The target is the bacterial putative septation protein SpoVG.

Target sequence: MEVTEVRVFPVNEEKLKAYVTITFDDCFVVRDLKVINGNNGLFVAMPSKKRKDGTFKDTAHPLNNETRKMIEEKVLAEYEREIQRI

Starting binder: MSEEERKAVEAILKLAREDPERAADAAINLLLEVPSEEIYRALASELKRVAKKHSDQARYLVDRFENLWESYQS

Predicted starting complex, target first:
């Protein structure tokens, strides 16, 4: 299972730097990952949506550290390319 | 803290007992939406406690949660 596309949608906010959509094997899309500027640098959060009843529903999450690290690496690399594009 | 925010905090703390990594992701997302000291304080100590016993990734994500809060304070 490979990341085949990363789309970065930059936002003009201090902490939330971008929304991200990733595609696996050209056939499965996960939306609403986020690039976040923390005190010690950028990191990636998985989608998690607050429901109207106040509970949280995650929409997708990696099942192991290897997959999470791979996703974070690909996302941050594409984010860096996107902010340098102009 | 609103009733919706209180329910969200409770749901995250409940999730933390079973899946600290997902709870930390949810906590990060909540703090982005509502950058509140009350929310941070309600979550921080329990997330740190459960993550220490769980995994390196849980500890990393809780560290990211704390880093996000610290960035709001400066």
């Amino acid at each position: 299972m490979e990341v085949t596309e990363v789309r970065v949608f930059p936002v003009n906010e201090e902490k939330l730097k971008a929304y991200v959509t990733i595609t696996f094997d050209d056939c499965f899309v996960v939306r609403d990952l986020k690039v976040i500027n923390g005190n010690n640098g950028l990191f990636v959060a998985m989608p998690s949506k607050k429901r109207k009843d106040g509970t949280f529903k995650d929409t997708a999450h990696p099942l192991n550290n290897e997959t999470r690290k791979m996703i974070e690496e690909k996302v941050l690399a594409e984010y860096e390319r996107e902010i340098q594009r102009i | 803290m609103s009733e919706e925010e209180r329910k969200a905090v409770e749901a995250i703390l409940k999730l933390a007992r079973e899946d600290p990594e997902r709870a930390a992701d949810a906590a990060i997302n909540l703090l982005l939406e509502v950058p509140s000291e009350e929310i941070y304080r309600a979550l921080a100590s329990e997330l740190k406690r459960v993550a220490k016993k769980h995994s390196d990734q849980a500890r990393y994500l809780v560290d990211r949660f704390e880093n996000l809060w610290e960035s709001y304070q400066s």

All structures and changes in binding described here come from computation, not measurement.

The first mutant changes the binder's lysine 7 to serine and asparagine 29 to tyrosine. Lys7 rests against target Gly54, while Asn29 hydrogen-bonds to the target's Lys34 and Met46 backbone and touches its Ser48. The mutant ranks far lower than the starting design, which remains the parent. It cannot be placed reliably on the target, but a bulky ring may fit poorly in Asn29's polar site.

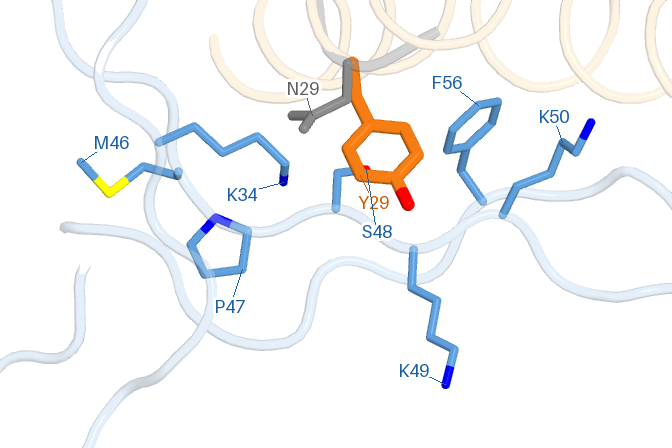
Asparagine 29 to tyrosine, overlaid on the parent's pose, with the old side chain gray, the new one orange and target residues including Lys34, Met46 and Ser48 blue. Throughout, dashed lines are the polar contacts of just the one model drawn; only those that persist from model to model count as bonds in the text.

Next come arginine 22 to glutamine and glutamine 57 to phenylalanine. Arg22 forms a salt bridge with target Asp58 and lies against target His61; Gln57 touches target Asn65 and Arg68. Computed binding goes down. With no dependable model of the complex, either the lost charge or the new ring could be responsible.

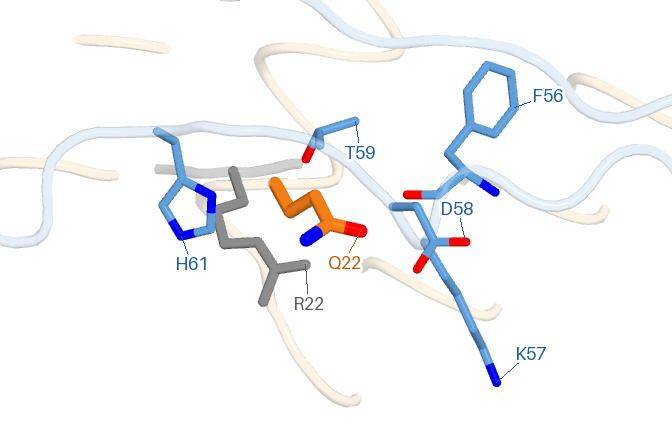
Arginine 22 to glutamine, near target Asp58 and His61.

Arginine 22 to proline alters the same site, together with tyrosine 72 to aspartate, which replaces a ring lying on target Lys15. The pair comes out behind in the prediction. The binding geometry is again uncertain, though proline cannot keep the salt bridge and aspartate offers little packing surface.

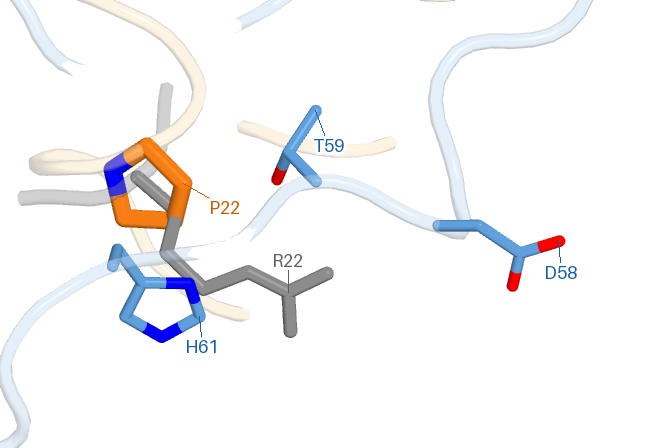
Arginine 22 to proline, beside target Asp58, Thr59 and His61.

Alanine 26 to tyrosine and arginine 64 to leucine change residues that touch target Phe56 and Phe43, respectively. Together they are predicted to be harmless but no advance, so the parent stays. Both new side chains keep those partners, and Tyr26 also reaches target Ser48, suggesting that these aromatic patches accept more than one shape.

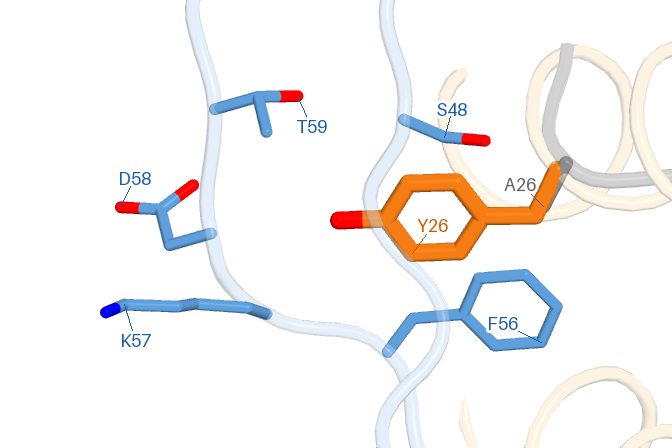
Alanine 26 to tyrosine, with target Ser48 and Phe56.

Arginine 64 to leucine returns at target Phe43, now with glutamate 4 to histidine, where the old side chain only grazes target Lys52 and Gly54. The result is a predicted loss. Leu64 still meets target Phe43, and His4 makes only marginal contact. Either His4 carries a cost or Tyr26 previously offset one from Leu64; the contacts do not settle which.

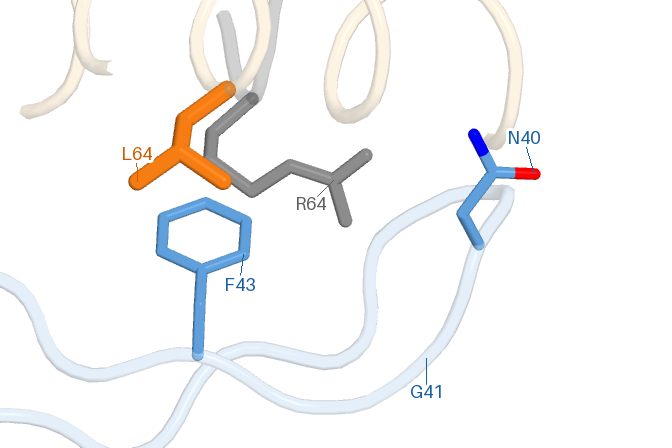
Arginine 64 to leucine, near target Asn40 and Phe43.

Another mutant combines alanine 8 to aspartate with serine 71 to alanine. Ala8 shares a backbone hydrogen bond with target Gly54 and touches target Phe56, while Ser71 hydrogen-bonds to target Lys15 and touches target Asn39. This mutant ranks higher and becomes the parent. Asp8 trades the old contacts for a salt bridge to target Lys50, which binder Glu4 now pairs with too. Ala71 loses the hydroxyl's bond but adds contact with target Gly38, and binder Gln57 gains hydrogen bonds to the target's Pro62 backbone and Arg68. Charge pairing plausibly contributes, although neither mutation is tested alone.

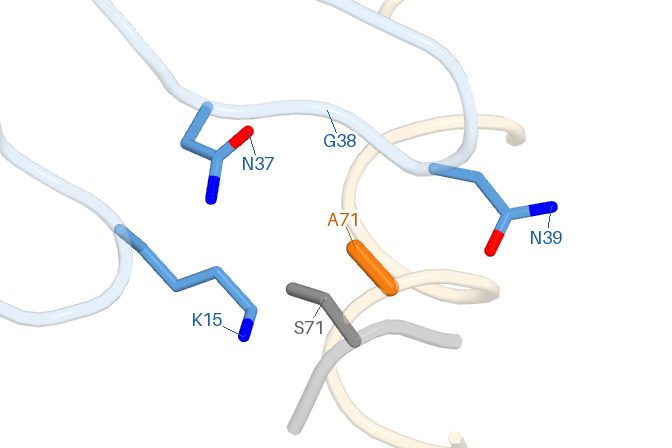
Serine 71 to alanine, among target Lys15, Gly38 and Asn39.

Isoleucine 12 to leucine, leucine 15 to phenylalanine and glutamate 21 to aspartate follow. Ile12 sits against target Phe56, Leu15 only brushes it, and Glu21, in a loop, has no lasting target contact. Computed binding goes up, and all three are carried forward. Leu12 and Phe15 both press on target Phe56, and binder Asp25 recovers a hydrogen bond to the target's Met46 backbone. Fuller burial of the target's ring is a likely reason, though the credit cannot be divided.

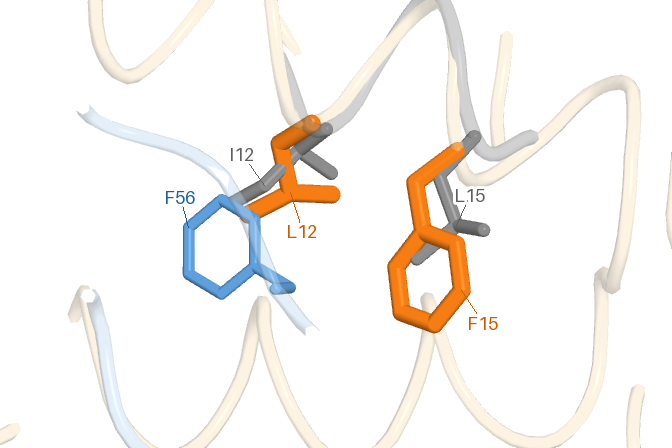
Isoleucine 12 to leucine and leucine 15 to phenylalanine, around target Phe56.

In the binder's fourth helix, aspartate 56 to lysine, glutamine 57 to glutamate and alanine 71 to serine are made together. Asp56 touches target Asn65, Gln57 bonds to target Pro62 and Arg68, and Ala71 nestles among target Lys15, Gly38 and Asn39. The predicted loss is large. Ser71 bonds to target Lys15 again, but Lys56 has no stable partner and Glu57 retains only target Asn65. Glutamate lacks glutamine's hydrogen-bond donor, which may explain the lost link to the target backbone.

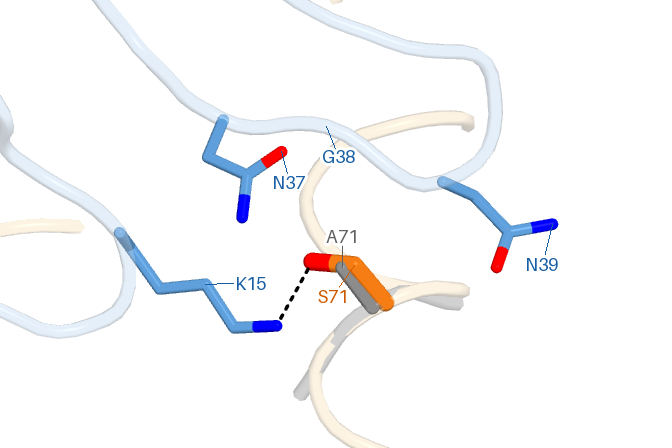
Alanine 71 to serine, with target Lys15, Gly38 and Asn39.

Phenylalanine 15 to leucine, aspartate 21 to tyrosine and glutamine 57 to phenylalanine replace, in turn, a partner of target Phe56, an unengaged loop residue and the amide bonded to target Pro62 and Arg68. The mutant comes out far behind in the prediction. Neither Leu15 nor Tyr21 holds a contact, and Phe57 touches target Asn65 and Arg68 without hydrogen bonds. Two separate patches appear to weaken at once.

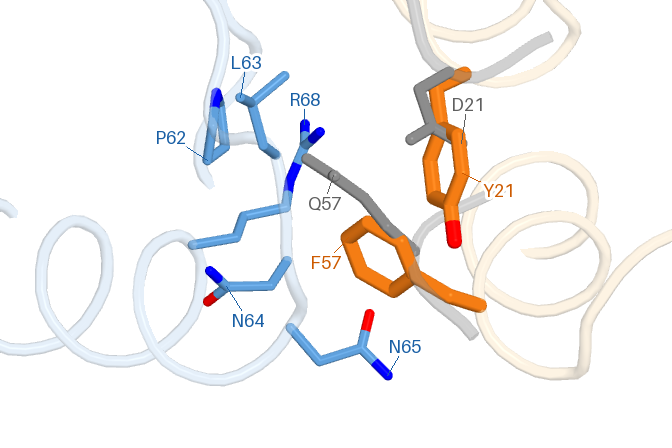
Glutamine 57 to phenylalanine and aspartate 21 to tyrosine, with target Pro62, Asn65 and Arg68.

Phenylalanine 15 to leucine and glutamine 57 to phenylalanine recur at those sites with leucine 61 to isoleucine, whose original side chain leans on target Arg68. Computed binding falls sharply. Leu15 scarcely reaches target Phe56, Ile61 keeps its partner, and Phe57 spreads over target Pro62 through Asn65 and Arg68. That broad contact apparently cannot make up for the missing hydrogen bonds and aromatic packing.

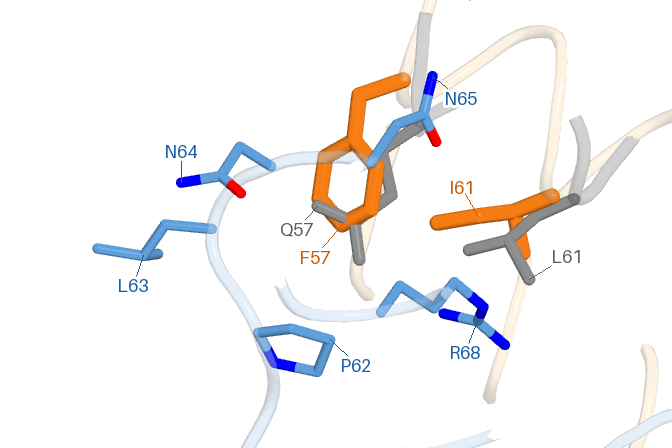
Glutamine 57 to phenylalanine and leucine 61 to isoleucine, beside target Pro62 through Asn65 and Arg68.

Lysine 52 to alanine, at a position with no regular target partner, then joins glutamine 57 to phenylalanine and leucine 61 to isoleucine, both at contacts with target Arg68. The set is predicted to be very harmful. Phe57 again packs without hydrogen bonds, Ile61 stays in contact, and binder Ile28 loses target Phe43. Because binder Phe15 is intact here, suspicion falls more heavily on the loss of Gln57.

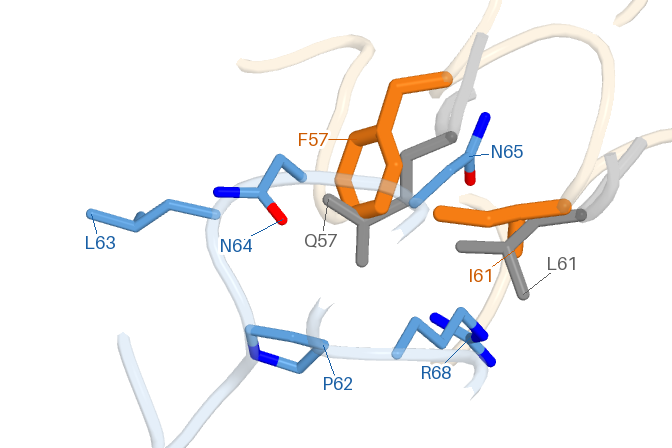
Glutamine 57 to phenylalanine and leucine 61 to isoleucine, near target Pro62, Asn64 and Arg68.

The next mutations are phenylalanine 15 to histidine, aspartate 25 to isoleucine and glutamate 70 to alanine. Phe15 covers target Phe56, Asp25 bonds to the target's Met46 backbone and forms a salt bridge with its Arg68, and Glu70 touches target Asn39. The mutant ranks lower. Ala70 keeps its contact, but His15 disengages and Ile25 merely rests on target Met46 and His61. Losing the aromatic contact, Asp25's polar links or both probably accounts for this.

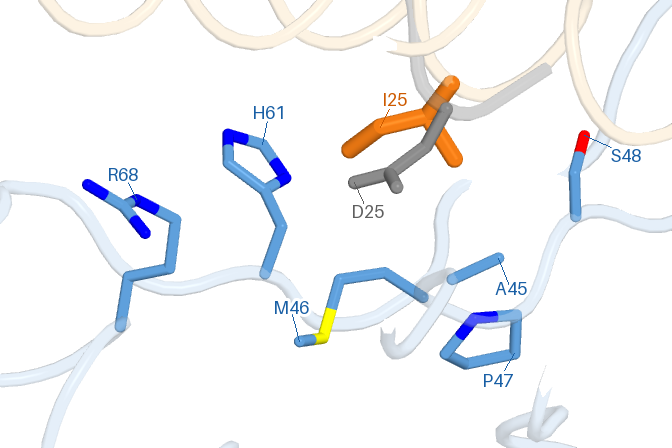
Aspartate 25 to isoleucine, among target Met46, His61 and Arg68.

Leucine 12 to valine, glutamine 57 to histidine and leucine 61 to tyrosine alter contacts with target Phe56, the target's Pro62 region and target Arg68, respectively. A large predicted loss follows. Val12 keeps its partner, His57 shifts to target His61 and Pro62 without hydrogen bonds, and Tyr61 bonds to the target's Val44 backbone. Binder Asp25 loses its salt bridge, so the rings may disturb the network around target Arg68.

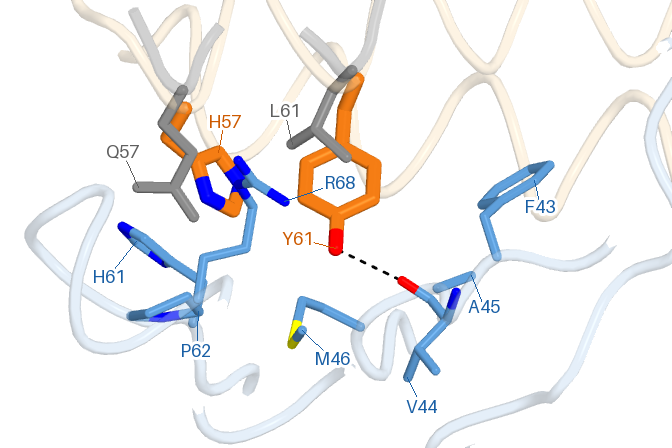
Glutamine 57 to histidine and leucine 61 to tyrosine, with target Val44, His61, Pro62 and Arg68.

Lysine 14 to arginine accompanies leucine 61 to isoleucine and glutamate 70 to leucine. Lys14 has no consistent target contact, Leu61 meets target Arg68, and Glu70 meets target Asn39. The mutant comes out ahead in the prediction and takes over as parent. Arg14 stays unengaged, and Ile61 and Leu70 keep the same partners. Binder Asn67 regains a backbone hydrogen bond with target Asn39, while binder Asn29 loses its bond to target Met46. These shifts do not clearly explain the gain, but they suggest that Ile61 is not the main problem in the Phe57 mutants.

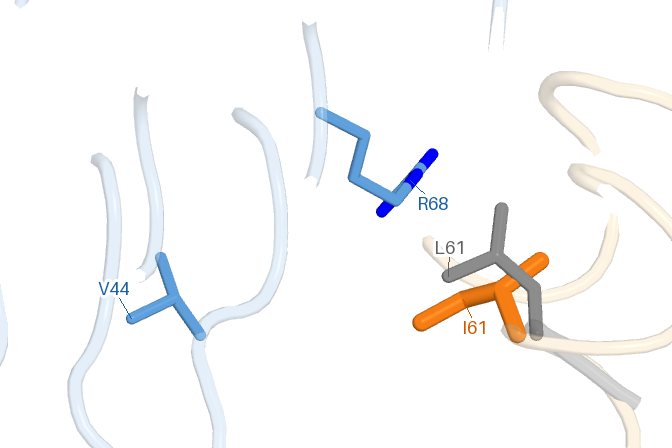
Leucine 61 to isoleucine, near target Val44 and Arg68.

Phenylalanine 15 to leucine, at target Phe56, is now combined with arginine 22 to glutamate and asparagine 29 to isoleucine. In this parent, Arg22 hydrogen-bonds to target Thr59 and touches target His61, and Asn29 bonds to target Lys34. Computed binding goes down steeply. Leu15 only skims the ring, Glu22 keeps the hydrogen bond but not the packing, and Ile29 touches target Lys34 and Ser48 without bonding. An acid near target Asp58 may add repulsion to these losses.

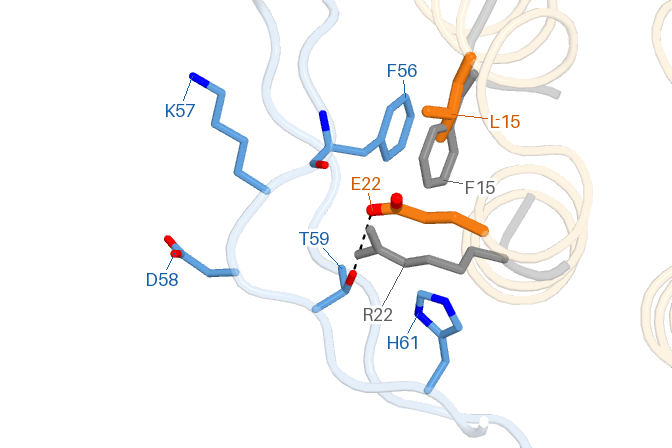
Arginine 22 to glutamate and phenylalanine 15 to leucine, with target Phe56, Asp58, Thr59 and His61.

Aspartate 25 to tyrosine and isoleucine 61 to tryptophan replace two partners of target Arg68, the first also bonded to the target's Met46 backbone. This mutant ranks far lower and is set aside. Tyr25 bonds to target Thr59 and His61, and Trp61 reaches target Ala45 and Met46. The salt bridge is gone, however, and binder Gln57 loses packing against target Pro62 and Asn65, perhaps because the large rings crowd the site.

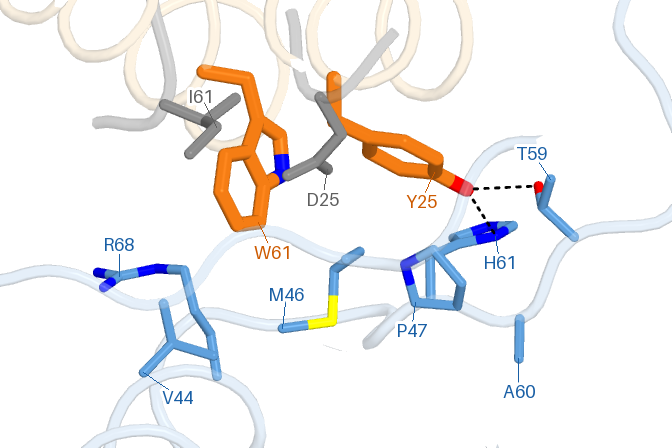
Aspartate 25 to tyrosine and isoleucine 61 to tryptophan, among target Met46, Thr59, His61 and Arg68.

The best design overall carries Asp8, Leu12, Arg14, Phe15, Asp21, Ile61, Leu70 and Ala71. It ranks far higher than the starting binder, and its interface is predicted with confidence.

Final binder: MSEEERKDVEALLRFAREDPDRAADAAINLLLEVPSEEIYRALASELKRVAKKHSDQARYIVDRFENLWLAYQS

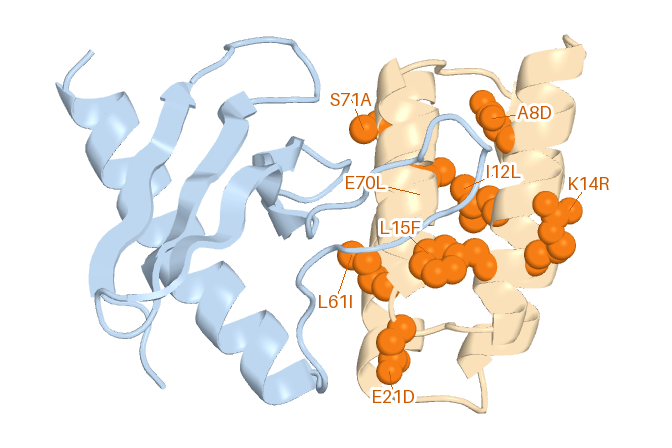
The final complex, with the target pale blue, the binder pale orange and side chains that differ from the start as orange spheres.

The predictions favor a binder with a polar center and hydrophobic packing around it, although every mutant combines changes, so preferences at single positions are inferred. At the center, they favor an acid at binder position 25 to link the target's Met46 backbone and Arg68, and glutamine at 57 to bond to its Pro62 backbone and Arg68. Around these, they favor Leu12 and aromatic Phe15 on target Phe56, an acid at 8 facing target Lys50, and a medium aliphatic residue at 61. Binder Arg22 and Asn29 supply further hydrogen bonds, Ile28 and Arg64 cover target Phe43, and Asn67, Leu70 and small Ala71 fit the target loop at Asn39.

The predictions disfavor the mutants that replace binder Gln57 with phenylalanine, histidine or glutamate, give up Phe15, Arg22, Asp25 or Asn29, or put a large ring at 61. Extra contacts from bulky side chains do not appear to repay the loss of well-placed polar bonds.